The starting design is a nanobody set against a DUF1858 domain-containing protein from Bacillota, which it grips with all three CDRs and part of its framework. Binding is assessed throughout from computed models of the complex and how their interfaces score, so neither structures nor outcomes are measured.

Target sequence: MSKVLKLNESILELVTRHPEAVDIMAGLGFHDITKPGMLQTAGRFMTLSKGMKLKRIELETVRLAFEQHGFGIIE

Starting nanobody, numbered sequentially rather than by an antibody scheme: QVQLVESGGGLVQAGGSLRLSCAASGRTGSILFFGWFRQAPGKERESVAAIRWNGDATHYADSVKGRFTISRDNSKNTVYLQMNSLKPEDTAVYYCAAVAFDDDSDDSADLYWGQGTQVTVSS

The predicted pose of the binder on its target:
């Protein structure tokens, strides 16, 4: 089964299921999630879709990075 | 920058209750989330509860669900942790944390930590 990224799931849920997502997100500019405690606070409520809006990162950029690591994207 | 001051810790018998407070000062308008963490001797720090600053969204660790309640008072920039039905396993230093935007830009956020307050639950 391929790995699936849901843009509206919490970042903590995504990272719990797929720990490799942390490095992918950091490479896209989401560096804050590596700070101690950030996943357990903000990551419970934030989603990739919200983070993309906040950081003004295009969906295509996110899609390409995750697809290179075997993820399929669900909006 | 944000400063956090915890209070309300202490010694309590098993089955008892305590209410922790975390008062925020400084650039409180930039706060996005609050969390309570705890660290018992010889253990790693663990998340206990979290709340989104603007709204009612909350989250709890499974070990405290139904016993602990996180809440906020907007007028006082204060977050609370009501701890009921306390167990010896809840003994730890409890820390408040706030997620807020960095002073230099809205592009990054940081965590600000309180000094911790000791909670000791005796049998």
């Amino acid at each position: 089964m391929s790995k699936v990224l849901k843009l509206n799931e919490s970042i903590l849920e995504l990272v719990t299921r797929h720990p490799e997502a942390v490095d992918i997100m950091a490479g896209l500019g989401f560096h804050d999630i590596t700070k101690p405690g950030m996943l357990q606070t903000a990551g419970r409520f934030m989603t990739l879709s919200k983070g993309m809006k906040l950081k003004r990162i295009e969906l295509e950029t996110v899609r390409l990075a995750f697809e290179q690591h075997g993820f399929g994207i669900i909006e | 920058q944000v400063q956090l001051v915890e209070s309300g810790g202490g010694l309590v018998q098993a089955g008892g209750s305590l209410r922790l407070s975390c008062a925020a000062s400084g650039r409180t308008g930039s706060i996005l989330f609050f969390g309570w963490f705890r660290q018992a001797p010889g253990k790693e720090r663990e998340s206990v509860a979290a709340i989104r600053w603007n709204g009612d969204a909350t989250h709890y660790a499974d070990s405290v669900k139904g016993r602990f309640t996180i809440s906020r008072d907007n007028s006082k920039n204060t977050v609370y942790l009501q701890m009921n039905s306390l167990k010896p396993e809840d003994t730890a230093v409890y820390y408040c944390a706030a997620v807020a935007f960095d002073d230099d830009s809205d592009d990054s956020a940081d965590l600000y930590w309180g000094q911790g307050t000791q909670v000791t639950v005796s049998s």

The binder's F33 in CDR1 rests on the target's A42, F45 and M46, while A50 and A57 in CDR2 also lean on that F45. Framework F37 covers target G37, Q40 and T41, and the binder's S47 and H59 hydrogen bond to target R44. From CDR3, V99 and L111 meet around target M38, and the backbone at 107 and 109 hydrogen bonds to the target's D32, K35 and K55.

The first variant, G35->V + R52->S + L111->I, scores far below the start. No reliable pose emerges. Originally the binder's G35 grazes target T41, R52 lies near the similarly charged target K50, and L111 covers target G37 and M38. Valine could crowd a spot that held only glycine, but the three effects cannot be separated.

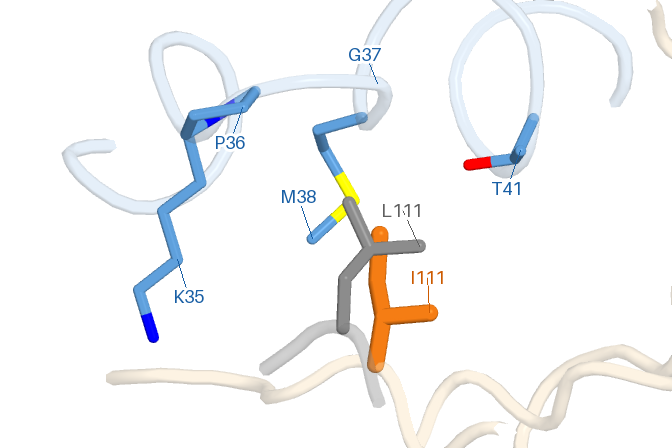
L111->I beside target G37, M38 and T41, with the old side chain gray, the new one orange and target residues blue. Only one of the repeated predictions is pictured each time, with dashes for its possible hydrogen bonds; only those that persist from model to model count as bonds in the text.

F101->L is predicted to be neutral. Neither side chain keeps a steady contact with the target, which probably explains why the aromatic ring is dispensable here.

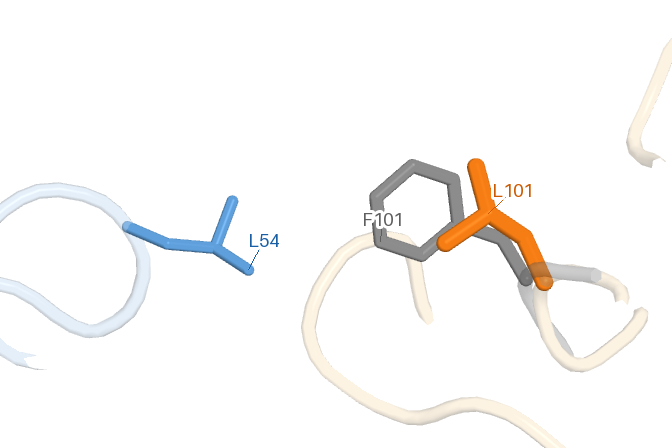
F101->L near target L54.

F33->M + A109->V + L111->R is expected to be a much weaker binder than the start. The complex cannot be modelled with confidence. The variant removes the ring resting on target F45, branches the side chain where the binder's backbone bonds to target D32 and K35, and brings a charge to target G37 and M38. Any of these could contribute.

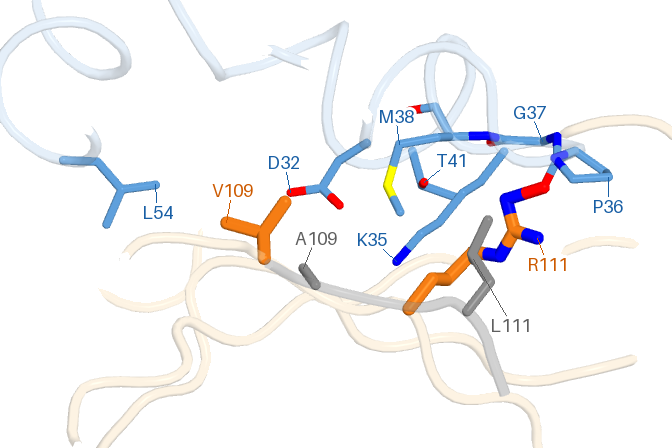
L111->R and A109->V with target D32, K35, G37 and M38.

A109->L is predicted to boost binding and becomes the best design so far. Leucine keeps alanine's backbone hydrogen bonds to target D32 and K35, and reaches far enough to pack against target D32, M38 and L54. It seems to fill hydrophobic space that a methyl group leaves open. Elsewhere, target T41 trades its contact with the binder's F37 for one with V99, and the binder's D106 gains a salt bridge to target R56.

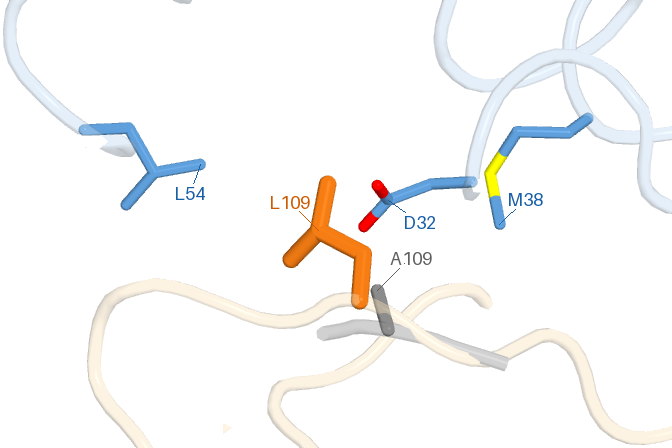
A109->L among target D32, M38 and L54.

With R52->K, predicted binding is essentially unchanged. Lysine gives up the contact arginine has in this model with target F45, and it leaves a positive charge near target K50, so any repulsion remains.

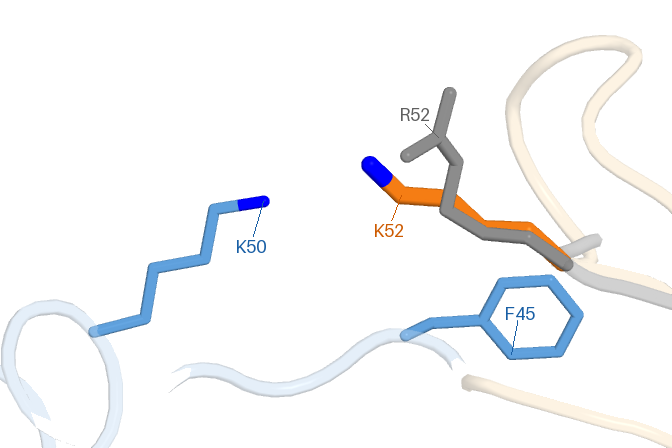
R52->K near target F45 and K50.

L111->W is predicted to be strongly deleterious. The model no longer settles on a convincing pose. Leucine lies against target G37 and M38, and since glycine has no side chain, it sits close to the target's backbone. There is probably too little room for an indole.

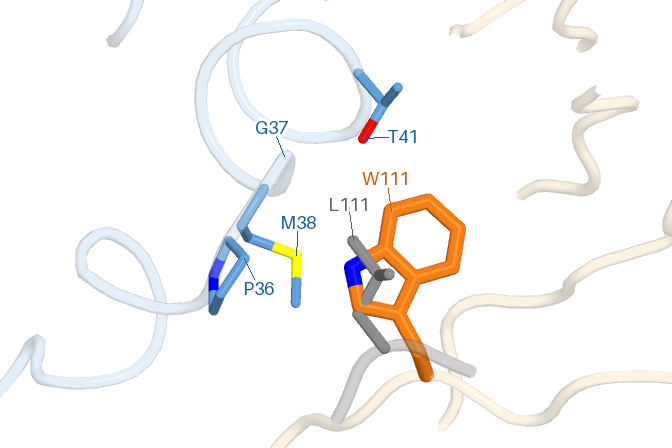
L111->W beside target P36, G37, M38 and T41.

D107->G + S108->N scores above the best design so far and is carried forward with L109. Glycine preserves the backbone hydrogen bond to target K55, and asparagine adds a hydrogen bond to that residue, which serine only brushed. The binder's D106 and former D107 both lose their salt bridges to target R56, and its L109 leaves target L54. The new bond, perhaps helped by glycine's flexibility, may outweigh these losses, though neither substitution is tested alone.

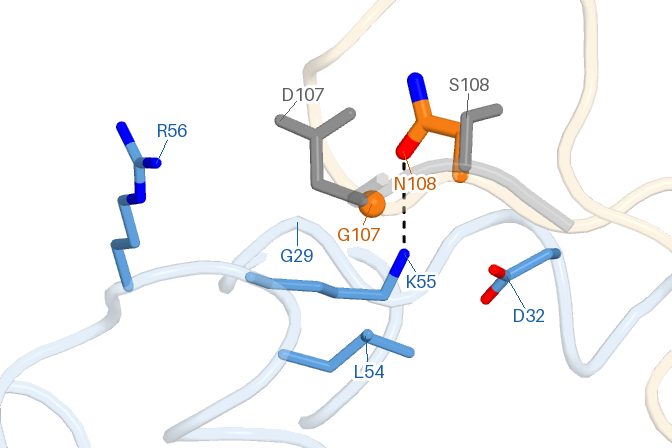
D107->G and S108->N near target D32, K55 and R56.

L109->F + L111->G is a poorer predicted binder than the best design so far. Phenylalanine retains leucine's contacts and extends to target M46, L54 and K55, whereas glycine gives up target G37 and scarcely reaches M38. The likely cost is the gap at 111, although the ring could also be a poor fit despite touching more of the target.

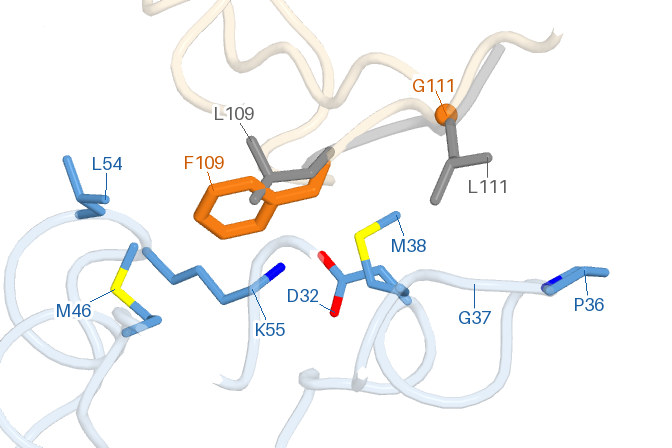
L109->F and L111->G with target D32, G37, M38, M46 and L54.

R52->Y is predicted to diminish binding sharply. Arginine lies on target F45 here, while tyrosine packs against target K50 instead. The framework contacts shift too: the binder's F37 leaves target G37 and Q40, S47 also leaves that Q40, and F37 and L111 pick up target T41. The rigid ring may push the nanobody out of register, costing more than removing a like charge could repay.

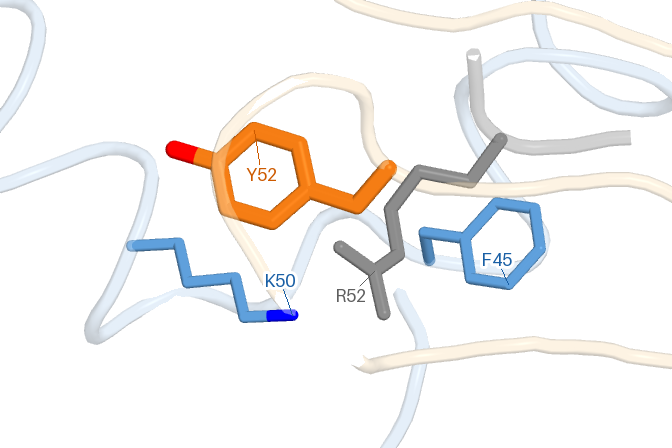
R52->Y near target F45 and K50.

G107->F + L111->R falls far below the best design so far in predicted binding. The backbone at 107 still bonds to target K55, but phenylalanine adds no packing. Arginine hydrogen bonds to the backbone of target P36 and abandons leucine's contacts with target G37 and M38. Losing that nonpolar cover is a plausible cause, as is the loss of glycine's freedom.

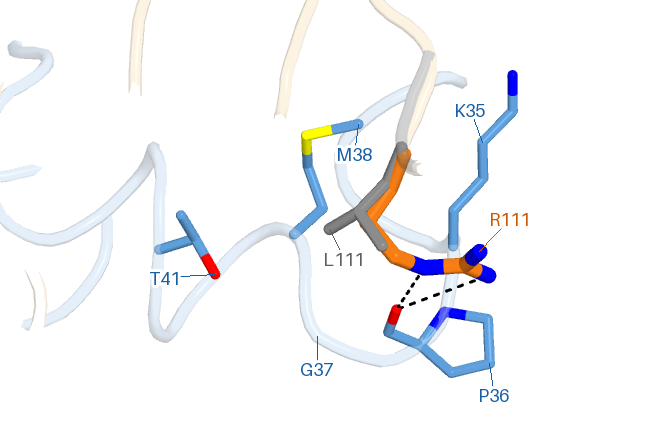
L111->R beside target P36, G37 and M38.

D106->S makes no real difference to predicted binding. Both side chains merely skim target L54 and K55, and the aspartate has already lost its salt bridge, so its charge appears to be doing little.

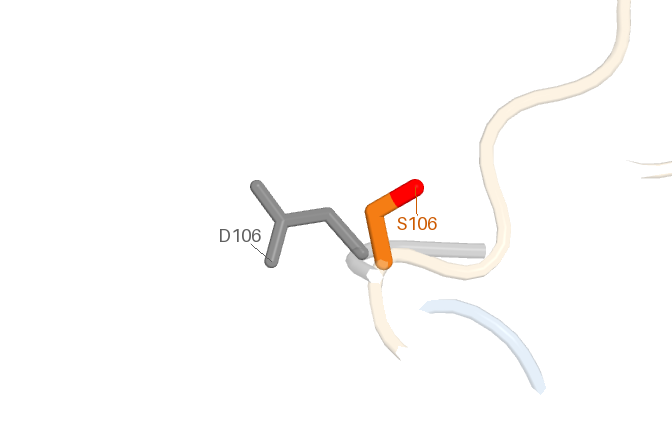
D106->S, with no target residue close enough to be drawn.

F33->M + F34->G is expected to be a far weaker binder than the best design so far. Methionine still touches target A42 and F45 but loses M46, and glycine drops the faint contact with target T41. The binder's S47 loses its hydrogen bond to target R44, while its F37 regains target T41. Position 34 normally faces the nanobody's core, so glycine may loosen the support for CDR1 on top of the thinner packing at 33.

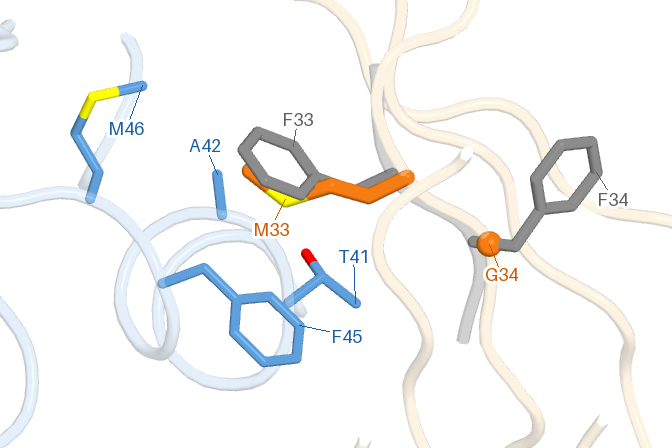
F33->M and F34->G with target T41, A42, F45 and M46.

F34->Y + D106->S + L111->I is predicted to be beneficial, and all three substitutions join the best design so far. The contacts explain little: tyrosine still grazes target T41, serine skims target L54 and K55, and isoleucine covers target G37 and M38 as leucine did. The only addition is the binder's D110 packing against target K35. Since D106->S alone was neutral, the gain probably involves one or both of the others. Isoleucine is evidently tolerated at 111, which casts suspicion on its companions in the first variant.

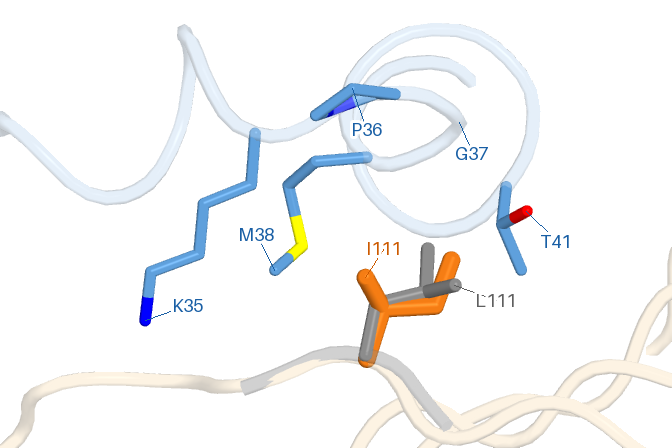
L111->I beside target K35, G37, M38 and T41.

A57->R + T58->G + L109->K scores far below this updated design. No trustworthy pose is found. Arginine replaces a small residue seated on target F45, glycine replaces a threonine that brushes the same ring, and lysine brings charge to leucine's place against target D32 and M38. Crowding and charge at nonpolar contacts are both reasonable suspects.

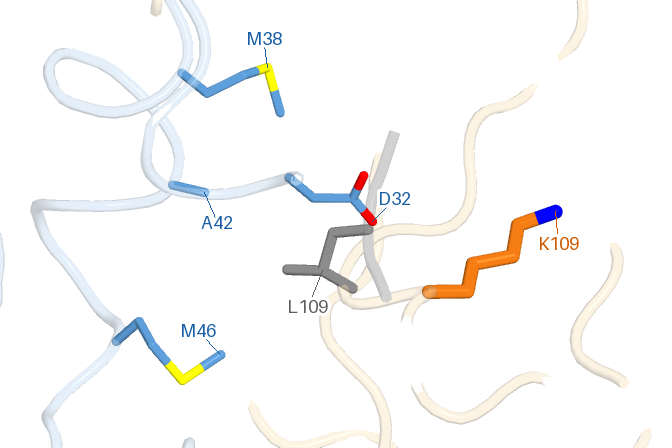
L109->K among target D32, M38, A42 and M46.

R52->K, tried on the current background, is again predicted to be neutral. This time lysine touches target F45 and arginine does not, while both stay near target K50. That ring contact seems to matter little in choosing between them.

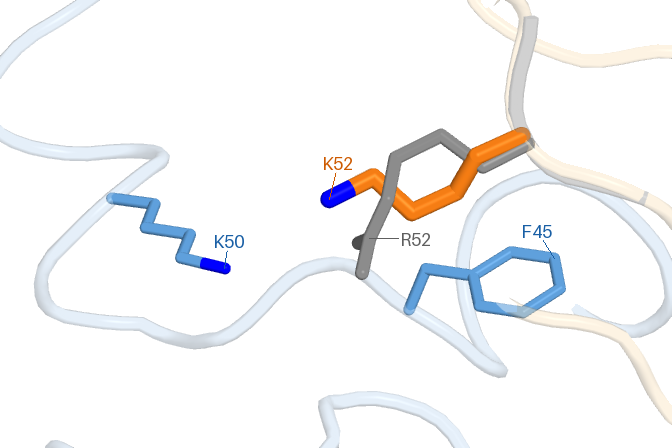
R52->K alongside target F45 and K50.

S105->D scores level with the best design so far and is not kept. Aspartate forms a salt bridge with target R56, which serine hardly reached, but the binder's D110 stops packing on target K35. The changes may cancel, or an ion pair at the edge of the interface may simply be worth little.

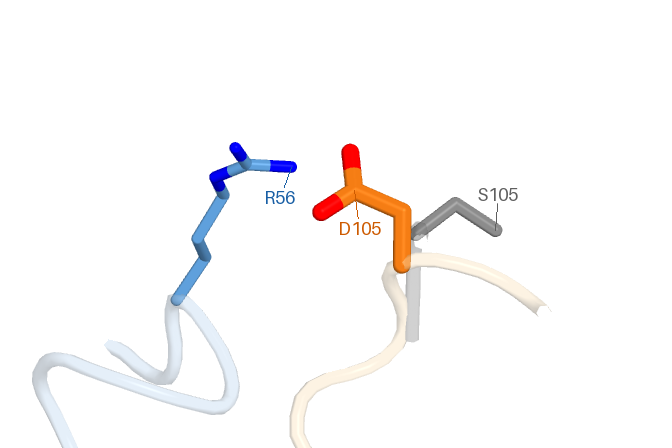
S105->D near target R56.

The best design overall carries F34->Y + D106->S + D107->G + S108->N + A109->L + L111->I and is a far better predicted binder than the start. Its confidently modelled interface also shows the binder's D110 in a salt bridge with target K35, F101 against target L54 and W113 against target G37.

Final sequence: QVQLVESGGGLVQAGGSLRLSCAASGRTGSILFYGWFRQAPGKERESVAAIRWNGDATHYADSVKGRFTISRDNSKNTVYLQMNSLKPEDTAVYYCAAVAFDDDSSGNLDIYWGQGTQVTVSS

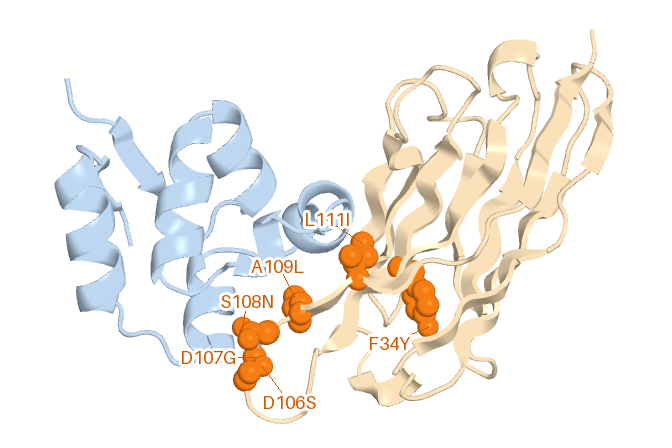
The whole final complex, with the target pale blue, the binder pale orange and side chains that differ from the start as orange spheres.

Against this target, the predictions favor well-fitted nonpolar cover around its G37 and M38. The binder's position 111 needs a medium aliphatic side chain, isoleucine or leucine, and leucine at 109 improves on alanine while preserving the backbone bonds to target D32 and K35. Glycine at 107 together with asparagine at 108 suits target K55. The favored designs keep F33, A50 and A57 on target F45, an aromatic residue at 34, F37 and V99 at the center, and S47 and H59 bonded to target R44. Position 52 accepts arginine or lysine despite the nearby target K50. The predictions argue against tyrosine at 52 and tryptophan at 111 and, less directly, against glycine at 34 or 111 and positive charge at 109 or 111. Salt bridges to target R56 appear optional.